Fitting a minibinder to an archaeal SAM-dependent methyltransferase

A protein surface built largely from loops poses a mixed chemical problem. Exposed backbone groups and charged side chains need polar partners when water is displaced, while the hydrocarbon between them is best covered by nonpolar atoms. This site on an archaeal SAM-dependent methyltransferase presented both demands to a 67-residue minibinder. All structures were computer models, and all effects on binding were predicted from them rather than measured.

Target sequence: MPDEIATLYRIGTVVSVEGDLSTIRVEPDYVDGLYRIDTADYLDILFWIPLDRGVLRVHPHGDPERKLRGVFSTRSPVRPNPIGLTRVKLVSHDGATIVVRGLDALIDTAVVDIKIGEGPTHGN

Starting binder: QSLEEKFYEENKEEFEKLVKKVKEDPDKFTKEVRKEFVKIYKKAQKEGLVDFAQKMYNQLLQIKYDR

The binder met the target through helix 2, the loop before it, and helix 3. Each variant was made from the template, meaning the best design so far. Residues belong to the binder unless marked as the target's.

1. D27→L/R34→E/K64→Y/Y65→W altered the loop and both contacting helices. D27 had grazed target G123, R34 had hydrogen-bonded to target S22 and nearby backbone, and K64 and Y65 had made polar contacts with target D104. The predicted effect on binding was strongly detrimental. The variant could not be placed reliably. Removing positive charge beside an acidic surface was a plausible cause, although no single mutation could be blamed.

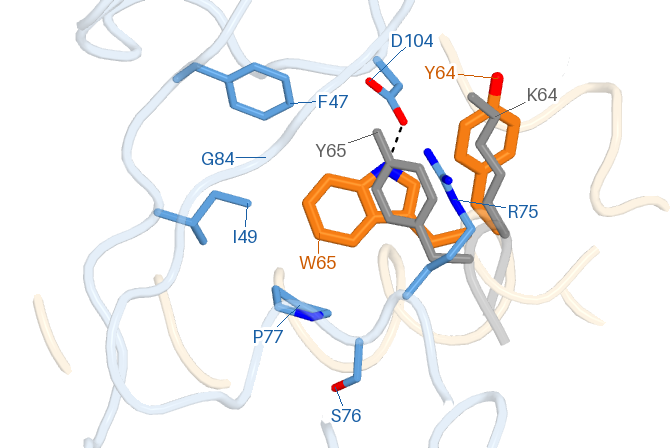
Y65→W and K64→Y, with old side chains in gray and new ones in orange, near target F47, R75, P77 and D104 in blue. Each close-up shows one of several predicted models, with close polar atoms joined by dashes; only those that persist from model to model count as bonds in the text.

2. In F29→E/F37→M/V38→K/Y65→G, loop residue F29 had rested against target D104. On helix 2, F37 had met target L106 and V38 had brushed target V17, L106 and I107, while Y65 on helix 3 had contacted target R75 and D104. Following these mutations, the complex showed severely impaired predicted binding. No dependable arrangement emerged, perhaps because aromatic surface had been stripped from across the interface.

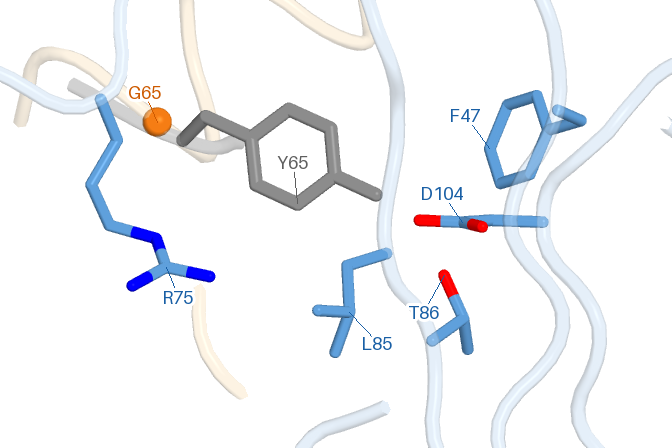
Y65→G, overlaid on the template's pose, near target F47, R75, T86 and D104.

3. Y57→Q replaced a helix 3 tyrosine that had hydrogen-bonded to the backbone of target D104 and leaned on target L106. Against the template, the computed outcome was a large loss. Glutamine still touched target L106 but lacked the hydrogen bond, and F37 lost its contact with that leucine. The long, rigid tyrosine probably both delivered a hydroxyl to the backbone and organized the neighboring packing.

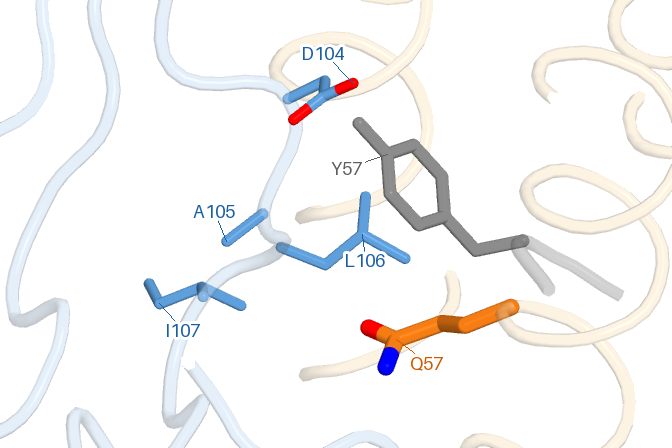
Y57→Q beside target D104, A105, L106 and I107.

4. F29→R put a positive charge in the loop where phenylalanine had lain against target D104. The modelled effect on binding was detrimental. Arginine found no lasting partner, and T30 lost contacts with target D20 and L103, although D66 gained some with target P60, H61 and S76. A nearby carboxylate did not guarantee a salt bridge, and the ring may have helped seat the loop.

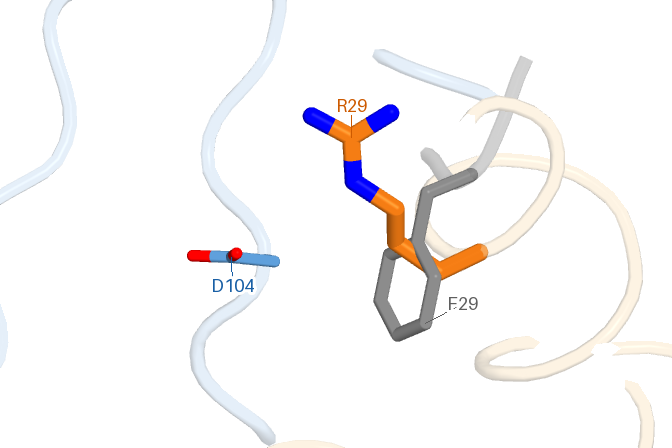
F29→R beside target D104.

5. D27→S removed a charge from a loop position that had only skimmed target G123. After this mutation, predicted binding was essentially unchanged, and the template was kept. Serine made no persistent contact, suggesting that the aspartate had contributed little at the rim.

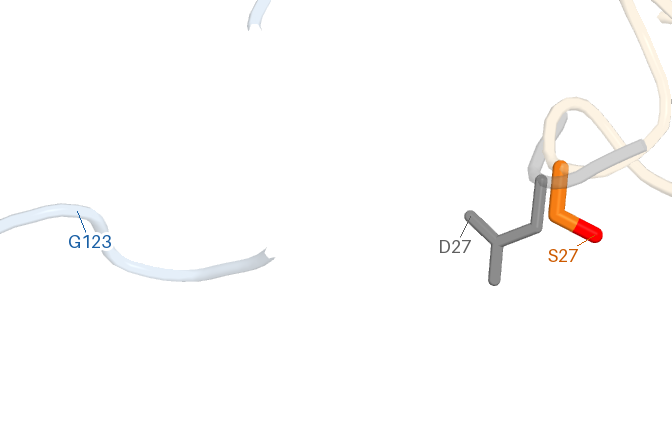
D27→S beside target G123.

6. Y57→H/N58→H/Q62→E/K64→Q rewrote the face of helix 3. Y57 and K64 had engaged target D104, Q62 had touched target P77, and N58 had bonded to the backbone of target P50 between target I49 and L51. The predicted binding outcome was a large loss relative to the template. The model gave no trustworthy placement. Losing Y57 might have sufficed, as in variant 3, so the other mutations could not be judged.

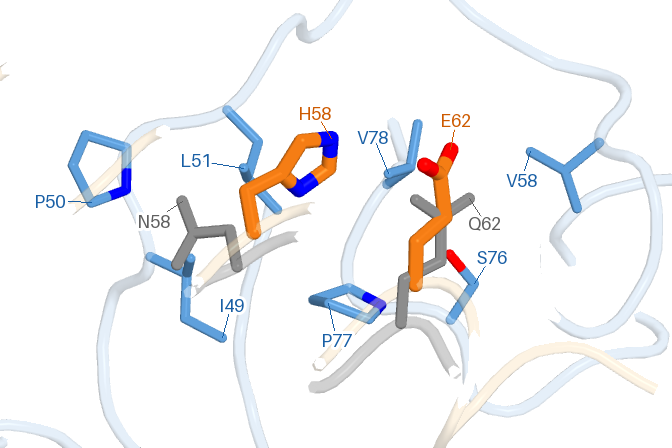
Q62→E and N58→H near target I49, P50, L51 and P77.

7. Q45→Y introduced a ring on helix 2, where glutamine had made only glancing contact with target D108. Its computed effect on binding was unfavorable. The tyrosine held no stable contact, while farther away Y65 settled against target D104 and D66 reached target P60 and H61. These contacts did not explain the decline.

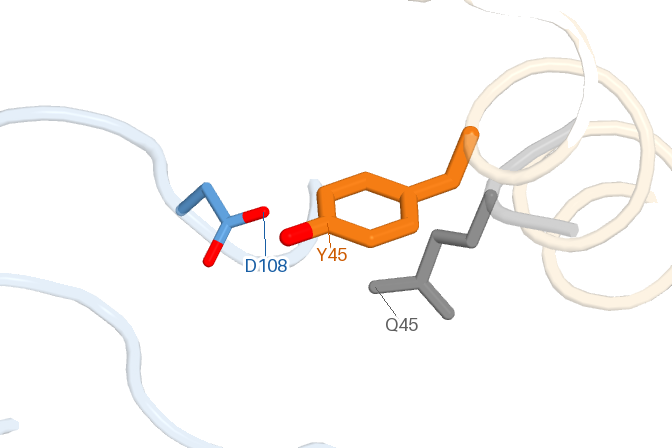
Q45→Y beside target D108.

8. F37→L exchanged the helix 2 ring that had covered target L106 for a smaller, branched side chain. Following this mutation, modelled binding was greatly impaired. The binder no longer had a well-defined position on the target. Since leucine is also nonpolar, the size or flat shape of phenylalanine probably mattered, a reading consistent with the methionine in variant 2.

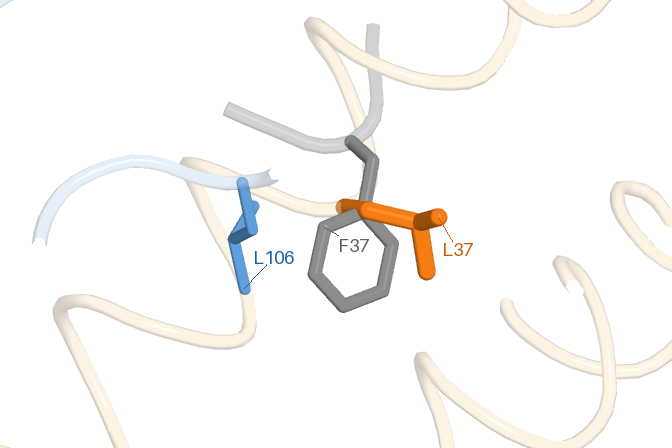
F37→L beside target L106.

9. P26→R/Y41→R/Q62→F/K64→R included a loop proline with no regular target partner. Y41 on helix 2 had contacted target L106, I107 and D108, Q62 had met target P77, and K64 had paired with target D104. Compared with the template, the result was a heavy loss in predicted binding. With the complex too uncertain to interpret, altered loop shape could not be distinguished from disrupted side-chain contacts.

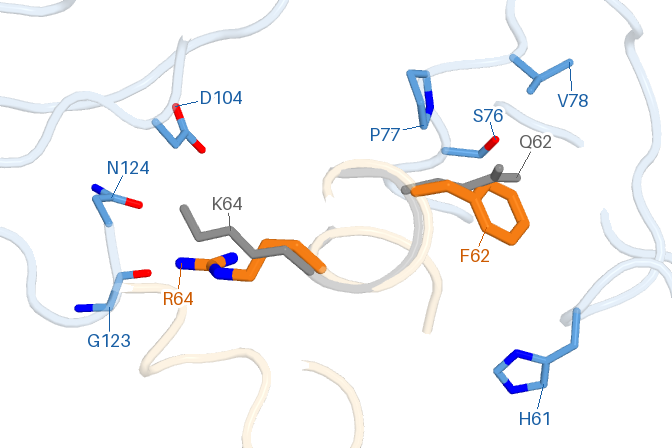
Q62→F and K64→R, overlaid on the template's pose, near target H61, P77, V78 and D104.

10. D27→F/Y41→D/Y57→L/Q62→S replaced both tyrosines adjoining target L106, along with residues that had brushed target G123 and touched target P77. The expected effect on binding was severely detrimental. No reliable binding geometry was found. Leucine could not reproduce the hydrogen bond of Y57, and D41 may have repelled target D108, but neither cause was isolated.

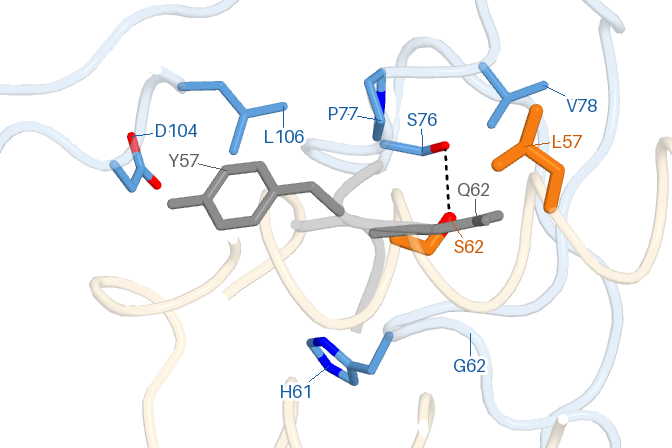
Q62→S and Y57→L near target H61, P77, D104 and L106.

11. V38→A trimmed a helix 2 side chain that had lightly touched target V17, L106 and I107. Afterward, the complex showed impaired predicted binding. Alanine made no sustained contact, and new contacts from D66 to target P60 and H61 did not compensate. Even loose cover over this nonpolar patch appeared to be useful.

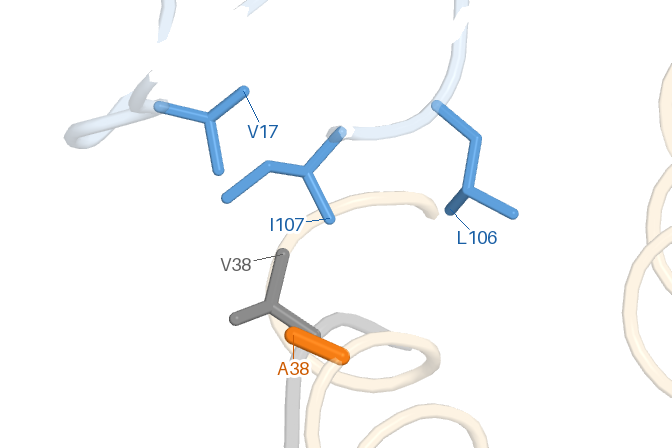
V38→A near target V17, L106 and I107.

12. F29→S/R34→P/N58→L/K64→D changed F29 and K64, both partners of target D104, and N58, which had bonded to target P50. R34 had lain along target V17 and hydrogen-bonded to target S22 and the backbone of target G19, L21, L103 and A105. The computed outcome was a large loss against the template. The binder's position was unresolved. Proline cannot donate hydrogen bonds as arginine does and can distort a helix, making it a likely contributor.

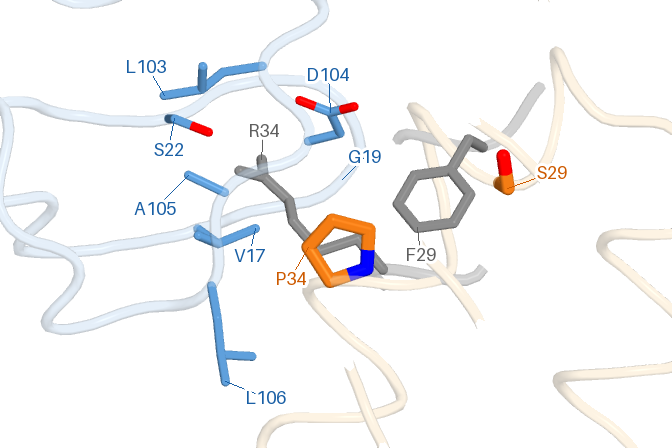
R34→P and F29→S near target V17, G19, S22, L103 and D104.

13. F29→L/R34→Y/L61→Y/Y65→R replaced the same backbone-binding arginine, together with F29, L61 and Y65, which had surrounded target D104. The predicted effect on binding was again highly detrimental. No credible complex was available to inspect. Every variant lacking R34 had fared badly, which suggested a need for its guanidinium group, though each carried other mutations too.

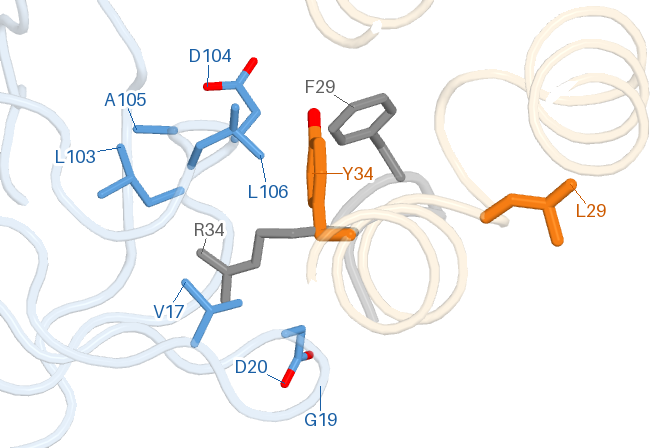
R34→Y and F29→L near target V17, G19, D20, D104 and L106.

14. Y41→K placed lysine on helix 2, where tyrosine had covered target L106 and I107 and hydrogen-bonded to target D108. Following the mutation, computed binding was weaker. Lysine still touched target L106, bonded to the backbone of target I107 and formed a salt bridge with target D108, but it gave up the packing against that isoleucine. The ring's nonpolar cover was probably worth more than an ion pair competing with water.

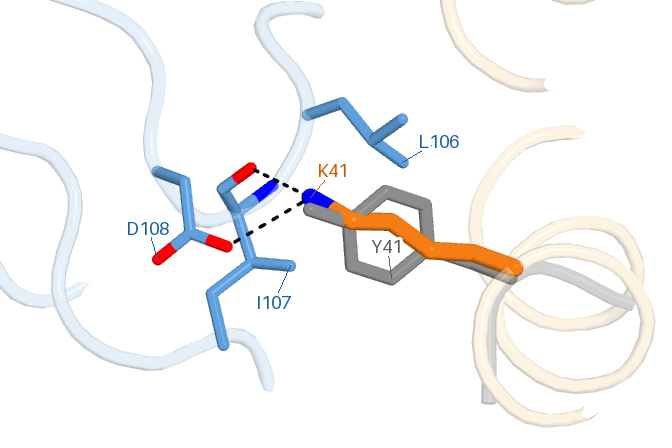
Y41→K beside target L106, I107 and D108.

15. Y65→R, on its own, changed the helix 3 residue that had rested on target R75 and hydrogen-bonded to target D104. The predicted binding outcome was a gain, and this variant became the template. Arginine formed a salt bridge with target D104 and hydrogen bonds to target T86 and the backbone of target L85, which apparently outweighed the like charge of target R75 alongside it. D66 also bonded to target H61 and R75, although contacts with that histidine had appeared in poorer variants too. In variant 13, the accompanying mutations had presumably masked the benefit.

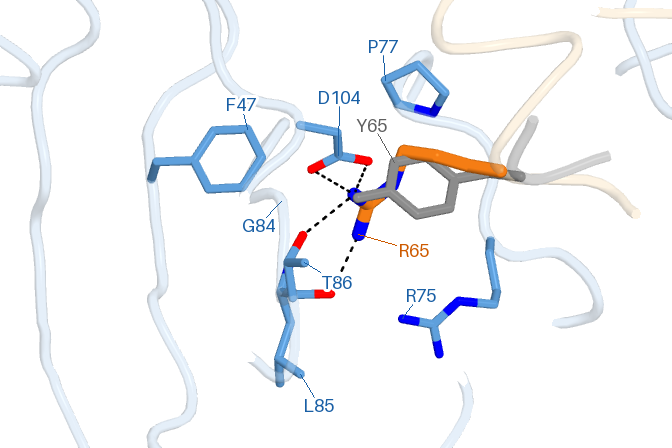
Y65→R among target F47, R75, L85, T86 and D104.

16. K31→Y, made with R65 in place, replaced a loop lysine that had lain against target D20. Its modelled effect on binding was detrimental. Tyrosine only grazed target G19 and D20. A flexible, positive side chain likely suited this acidic edge better, even though the lysine had shown no salt bridge.

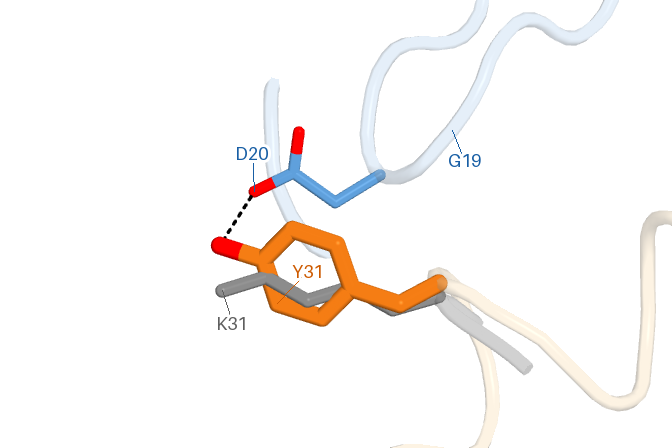
K31→Y beside target G19 and D20.

17. T30→V/Q62→I/D66→E/R67→Q altered the loop and the binder's C-terminal end. In the template, T30 had touched target D20, G102 and D104, and Q62 had met target H61, G62 and P77. D66 had bonded to target H61 and R75, while R67 had scarcely reached target H61. Following these mutations, the complex showed improved predicted binding, and all were kept. V30 stayed against target D20 and D104, and I62 covered target P77 and V78. E66 lay against target P60 and bonded to target H61 and S76, while Q67 bonded to target H61 through both backbone and side chain. Better nonpolar matching and a more closely held tail were plausible reasons, but the credit belonged to the set.

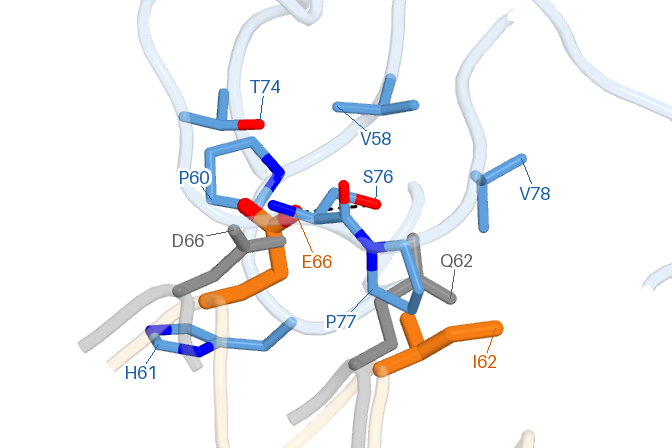
D66→E and Q62→I near target P60, H61, S76, P77 and V78.

Variant 17 was the best design overall. It carried T30→V/Q62→I/Y65→R/D66→E/R67→Q, had a confidently modelled interface and was predicted to bind better than the starting binder.

Final binder: QSLEEKFYEENKEEFEKLVKKVKEDPDKFVKEVRKEFVKIYKKAQKEGLVDFAQKMYNQLLIIKREQ

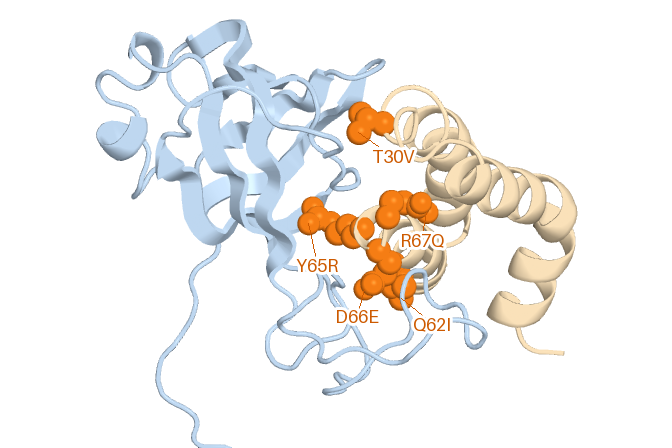
The final complex, with the target in pale blue, the binder in pale orange and the side chains that differ from the start as orange spheres.

The predictions favored aromatic residues around target L106 and I107. Single mutations gave the clearest support to F37 and Y57, followed by Y41, with V38 adding nonpolar cover. Around target D104, they favored phenylalanine at position 29 and arginine at position 65, where it could combine a salt bridge with hydrogen bonds. Lysine was preferred to tyrosine at position 31, beside target D20.

The best design also kept R34 and N58 as partners for exposed target backbone, and L61 and K64 against target D104, though these were only ever changed in combination. The same caution applied to its branched nonpolar residues at positions 30 and 62, and to its hydrogen-bonding residues at positions 66 and 67 near target H61.

The predictions disfavored shrinking the central nonpolar side chains, placing tyrosine at rim positions 31 and 45, and trading the rings at positions 29 and 41 for positive charges. A nearby target aspartate was not enough to make such a trade worthwhile, even when a salt bridge formed.